The binder covers a patch on the JmjC domain of the human lysine-specific demethylase PHF2 where strands meet a helical stretch. Aromatic side chains form the middle of this surface, and acidic ones lie around them. The binder is a nanobody that reaches the patch with all three of its CDR loops.

Target sequence: FSDTRMSSFVEPPDIVKKLSWVENYWPDDALLAKPKVTKYCLICVKDSYTDFHIDSGGASAWYHVLKGEKTFYLIRPASANISLYERWRSASNHSEMFFADQVDKCYKCIVKQGQTLFIPSGWIYATLTPVDCLAFAGHFLHSLSVEMQMRAYEVER

Starting nanobody: EVQLVESGGGLVQPGGSLRLSCAASGFTFRYAFMSWVRQAPGKGLEWIGRIIFDGYTSYNPSLESLVTISRDNSKNTLYLQMNSLRAEDTATYYCARPKYRSGSGDIGALAYWGQGTTVTVSS

In silico complex, binder last:
């Protein structure tokens, strides 16, 4: 569903609203444009896979599944893991290397109908869609994660 | 150099079963997404299914009840088990691998192919 009418029914989780640094604290005179807190409807096709990535700008994320399910493979953004991710992402043969094999621990989380997953800033994750999935999701920046947000910007460059 | 070599094809009677193998070399097999594709004589390519790194399998809905994909990472080998074979299952069977791990396993994303093994279902 990319229908704008449906997206207006969905509020971000309360903790996201309270933690959103950009909505509460962005200075009027900042030299940088105010980053956007977004929410959107996701329609995900069965069997689709998205390889490991960090959300743009080090945004934190929430995902709420309305129908179907979505599997997340999650890696903690410890400094060693961020360094390995940067090396892996830049390697010309990264398609022959699986990032999760290079780290100590990868969590697998299945998000089913009615469940919400919160992904903190800088977490490295991949997704698999086992059945067609309808979800709402959003991204936000918050004051508690500024250090990781800056590290993620450096990795993305 | 990526190499994929299929084997186990041959003549089989209708209703029979057959297991095909694909020996892989030149890449780290345990990380790879692997697919099976077939081509009946005079027809286009038909996707059979895909297996990913954690053993999750996806199948063409029209073939799901007839086939099982598995892998043995200790032998760098991909398998296709076929049961209750019919004349329309006569085809050349290919194993294949994408260059990148993304999407739903589209044939167009498959970059490395074996030479194929031929299965003939005939009484």

Every structure here is predicted, and every effect on binding is a computed judgment of that interface rather than a measurement. Residues are numbered sequentially along each chain, not by an antibody scheme.

At the start, Tyr31 in CDR1 lies against target Met97, Phe98 and Asp101. In CDR2, Phe53 sits among target Tyr49, Tyr73 and Phe98, while Asp54 pairs with target Lys108. From CDR3, Arg101 reaches target Asp51. Each mutant is compared with the baseline, the best design so far, beginning with this one.

## Mutant 1: R101Y

R101Y, in CDR3, is expected to help. The arginine forms a salt bridge with target Asp51, rests on Tyr49 and Phe98, and hydrogen-bonds to the target backbone. Tyrosine gives up the charge pair and lies along target Glu96, Met97 and Phe98, its backbone bonded to that of Ser95. Binder Lys99 also gains a salt bridge with target Glu96, so a closer fit along the helical stretch may repay the loss. This mutant becomes the baseline.

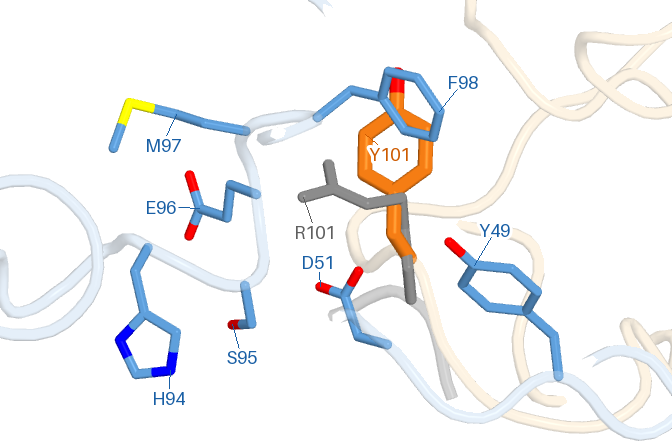
R101Y, with the old side chain in gray, the new one in orange, and target residues including Asp51, Glu96 and Phe98 in blue. In every panel, a dashed line is a polar contact in that particular model; the text goes by what most predictions agree on, which may be fewer bonds.

## Mutant 2: Y101R+A109V

The calculation favors Y101R+A109V, both in CDR3. The restored arginine recovers its contacts with target Asp51 and Tyr49. Target Glu96 trades binder Lys99 and Tyr100 for a salt bridge with binder Arg97 and a hydrogen bond with binder Tyr112.

Only A109V separates this mutant from the start, so it accounts for the gain over that design. Yet neither alanine nor valine makes lasting contact with the target, and the effect may be indirect, through loop shape. Both substitutions carry forward.

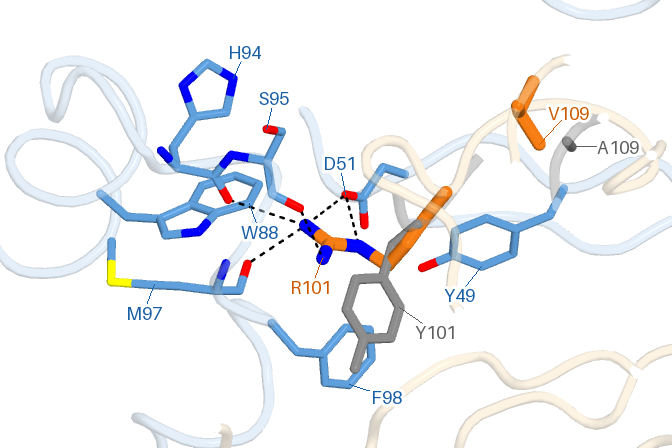
Y101R+A109V, with target residues including Tyr49, Asp51, His94 and Phe98.

## Mutant 3: Y31W

Y31W, in CDR1, is expected to hurt. The larger ring keeps the tyrosine's contacts with target Phe98 and Asp101, adds Ala100, and hydrogen-bonds to Asp101. In CDR3, however, Arg97 loses its salt bridge with target Glu96 as Lys99 gains one, and Arg101 loses its bonds to the target backbone at His94 and Ser95. That rearrangement may outweigh the local gain. The baseline stays.

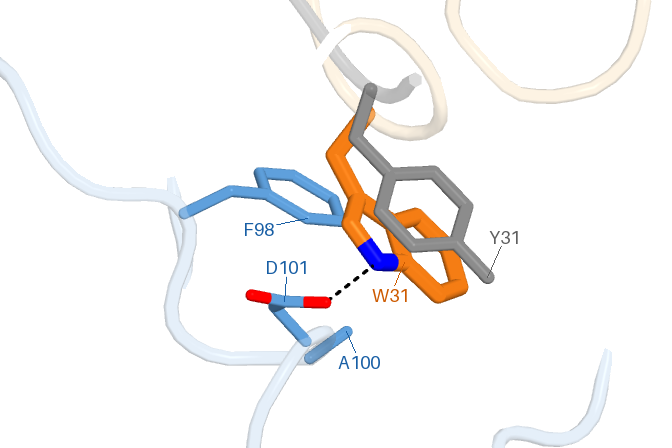
Y31W beside target Phe98, Ala100 and Asp101.

## Mutant 4: F53L+Y56H+S58H

F53L+Y56H+S58H, all in CDR2, is strongly disfavored by the calculation. In the baseline, binder Phe53 nestles among the target's aromatic rings, binder Tyr56 covers target Leu128 and Pro130, and both Tyr56 and Ser58 hydrogen-bond to target Asp47. The mutant cannot be placed reliably, so its contacts are unknown. Leucine removes a ring and the histidines alter hydrogen-bond geometry, but no single substitution can be blamed. None is kept.

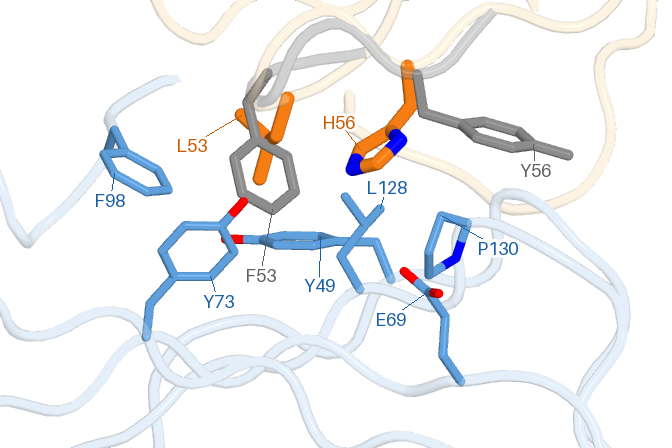
F53L and Y56H, with the old binder laid onto the new pose, and target residues including Tyr49, Tyr73, Leu128 and Pro130.

## Mutant 5: T28S+Y31W+I107P

The calculation disfavors T28S+Y31W+I107P. In CDR1, Ser28 hydrogen-bonds to target Asp101, which threonine only grazes, and Trp31 extends its reach to target Phe52, Ala100 and Cys106. CDR3 position 107 has no stable contact before or after. Meanwhile, binder Phe53 leaves target Phe98, binder Arg101 leaves target Tyr49, and binder Arg97 loses its salt bridge. Proline may constrain CDR3 awkwardly, though it is not tested alone. The baseline is unchanged.

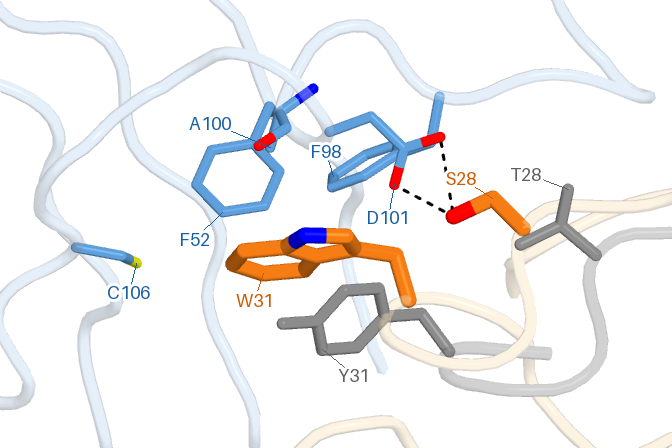
Y31W and T28S near target Phe52, Phe98, Ala100, Asp101 and Cys106.

## Mutant 6: T28S+Y31W+G103L

T28S+Y31W+G103L is favored by the calculation. Binder Trp31 again spans target Phe52, Phe98, Ala100, Asp101 and Cys106. Binder Ser28 bonds to target Asp101 and now also, backbone to backbone, to Glu96. In CDR3, Leu103 replaces glycine's backbone hydrogen bond to target Tyr49 with packing against Tyr49 and Asp47.

The CDR1 substitutions match those of mutant 5, so the different outcome comes from adding the leucine, omitting the proline, or both. All three substitutions enter the baseline.

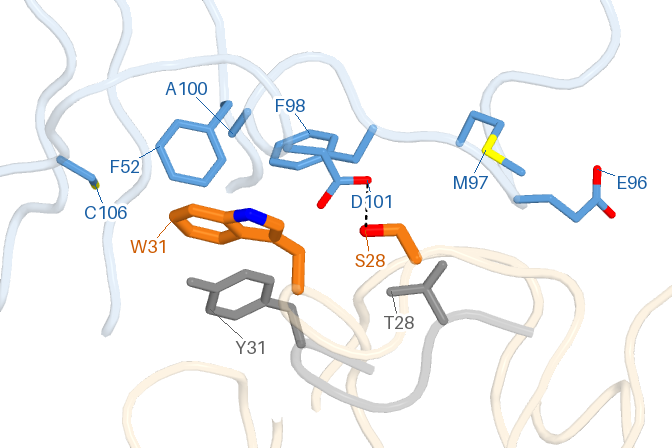
Y31W and T28S, with target residues including Phe52, Glu96, Asp101 and Cys106.

## Mutant 7: S28T

The reversion S28T is expected to hurt. Threonine still bonds to the backbone of target Glu96 and presses against Phe99 and Ala100, but it lacks serine's bond to Asp101. Binder Trp31 shifts toward target Phe99 and away from Phe98, Ala100 and Asp101. The extra methyl group seems to disturb how CDR1 seats its tryptophan. The baseline keeps serine.

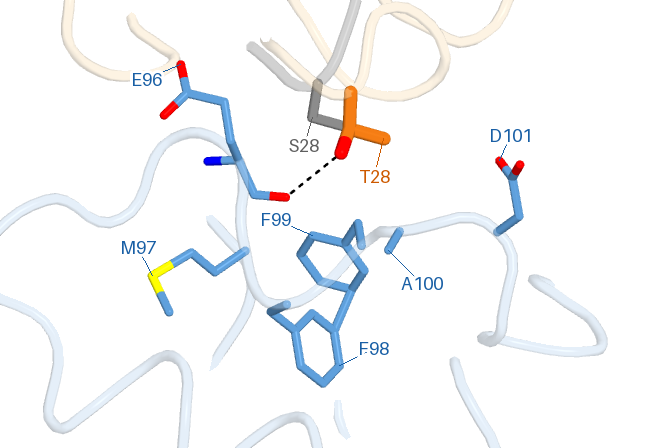
S28T alongside the target segment from Glu96 to Asp101.

## Mutant 8: W31F+R101H

W31F+R101H is expected to hurt considerably, and it yields no trustworthy model of the complex. Phenylalanine offers less surface than tryptophan to the site around target Phe52 and Cys106. Histidine, shorter than arginine and mostly neutral, is unlikely to preserve the salt bridge with target Asp51. Either change could be responsible, and both are dropped.

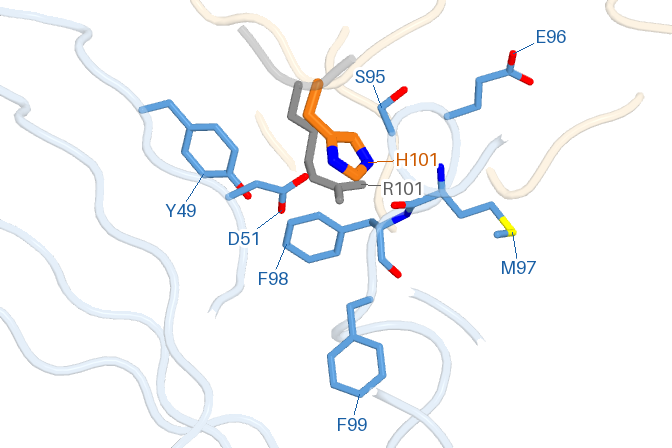
R101H, with target residues including Tyr49, Asp51 and Phe98.

## Mutant 9: S28T+W31Y+S58G

The calculation strongly disfavors S28T+W31Y+S58G. CDR1 returns to its starting sequence, giving up the serine and tryptophan that flank target Asp101, while glycine in CDR2 removes a hydroxyl that bonds to target Asp47. The mutant's placement is too uncertain to show which loss matters most. The baseline stands.

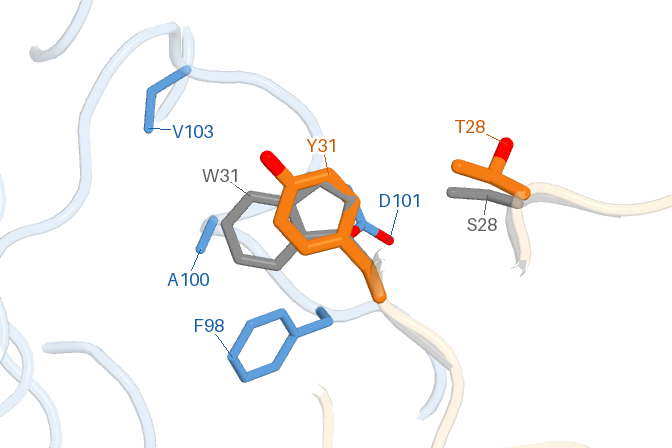
W31Y and S28T, with the old binder laid onto the new pose, and target Phe98, Ala100, Asp101 and Val103.

## Mutant 10: W31H

W31H alone is heavily disfavored. No dependable binding mode emerges, but a small, polar imidazole probably cannot cover the largely nonpolar surface that tryptophan meets at target Phe52, Phe98, Ala100 and Cys106. The binder keeps Trp31.

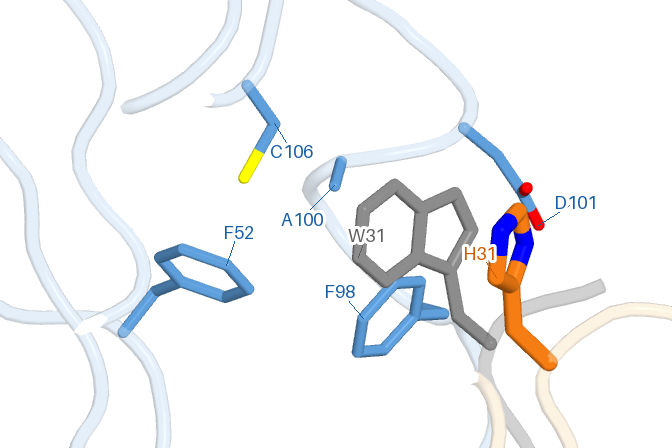
W31H among target Phe52, Phe98, Ala100, Asp101 and Cys106.

## Mutant 11: F53Y

F53Y is expected to hurt a great deal. The baseline's CDR2 phenylalanine lies against target Tyr49, Phe52 and Tyr73, whereas the tyrosine's contacts cannot be assigned with confidence. Only a hydroxyl is added, which suggests that this cluster lacks either the room or a polar partner for it. Phenylalanine stays.

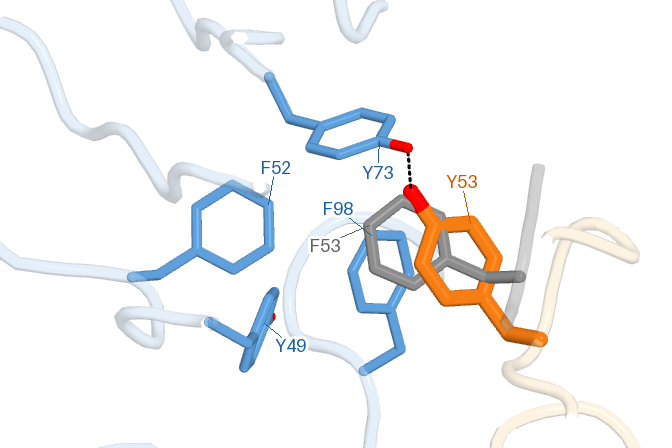
F53Y with target Tyr49, Phe52, Tyr73 and Phe98.

## Mutant 12: I52M

I52M, in CDR2, is strongly disfavored by the calculation. Isoleucine only brushes target Tyr73 and Leu128, and the mutant has no reliable placement, so contacts do not explain the result. The branched side chain may brace the loop in a way that flexible methionine cannot. The baseline retains isoleucine.

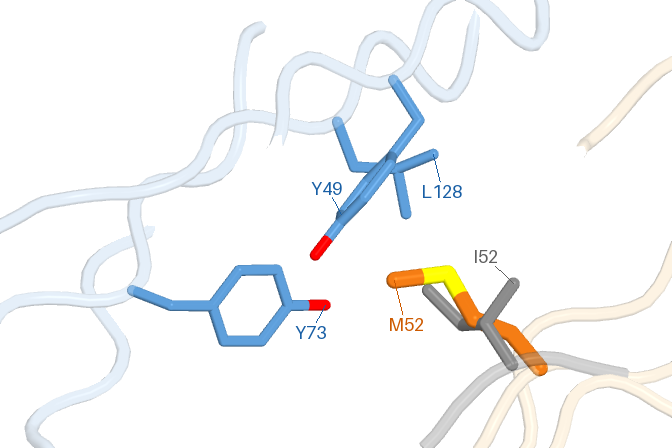
I52M near target Tyr49, Tyr73 and Leu128.

## Mutant 13: Y100L

Y100L, in CDR3, is expected to make little difference. Tyrosine leans on target His94 and Ser95, while leucine just skims His94. Elsewhere, gains and losses may cancel: binder Val2 meets target Glu96, for example, while binder Arg50 loses its salt bridge with target Asp47. The ring appears dispensable, but without a clear gain the baseline keeps it.

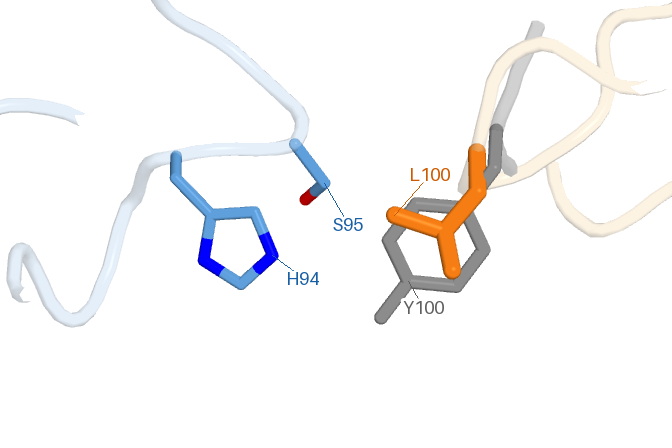
Y100L beside target His94 and Ser95.

## Mutant 14: S28W+R30K+R101T

The calculation weighs heavily against S28W+R30K+R101T and leaves the bound arrangement unresolved. In CDR1, tryptophan adds bulk where even threonine is disfavored, and lysine replaces an arginine that scarcely reaches target Asp101. In CDR3, threonine cannot form arginine's salt bridge with target Asp51. These effects cannot be separated, and none of the substitutions is kept.

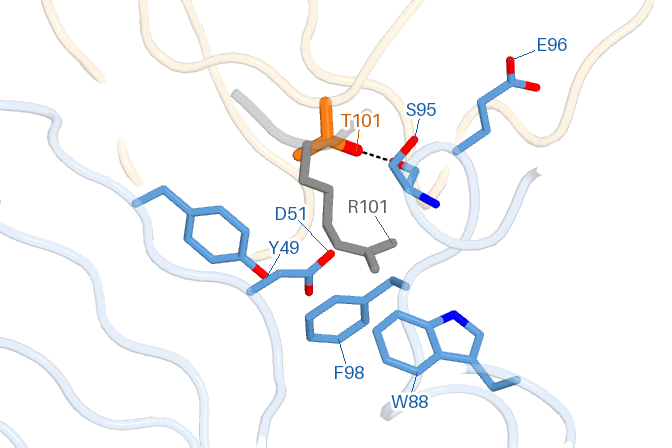
R101T, with target residues including Tyr49, Asp51, Trp88 and Phe98.

## What the target wants from a binder

The best design overall is mutant 6, which carries T28S+Y31W+G103L+A109V relative to the start and is strongly favored over it by the calculation.

Final nanobody: EVQLVESGGGLVQPGGSLRLSCAASGFSFRWAFMSWVRQAPGKGLEWIGRIIFDGYTSYNPSLESLVTISRDNSKNTLYLQMNSLRAEDTATYYCARPKYRSLSGDIGVLAYWGQGTTVTVSS

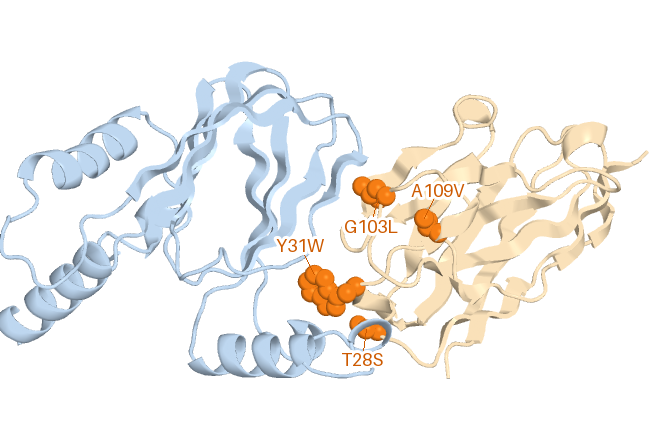
The final complex, with the target in pale blue, the binder in pale orange, and side chains that differ from the start as orange spheres.

For the target's aromatic center, the predictions favor large, mostly nonpolar rings: binder Trp31 against target Phe52, Phe98 and Cys106, and binder Phe53 against target Tyr49, Phe52 and Tyr73. The tryptophan depends on context, being disfavored when introduced alone but part of the favored combination with a small Ser28 and a hydrophobic Leu103.

Around that center, the favored design gives the acidic residues positive or hydrogen-bonding partners. Target Asp47 meets binder Arg50, Tyr56 and Ser58, target Asp101 meets binder Ser28, and target Glu96 meets binder Tyr112. Target Asp51 pairs with binder Arg101, although tyrosine is favored there in the starting background. With the charges reversed, binder Asp54 pairs with target Lys108. The predictions also prefer the binder's branched Ile52 and Val109, despite their slight or absent contact.

In this setting, the calculation argues against a small polar ring at binder position 31, a hydroxyl on the ring at 53, extra bulk at 28 and methionine at 52. Position 100 appears more forgiving, accepting leucine with little predicted change.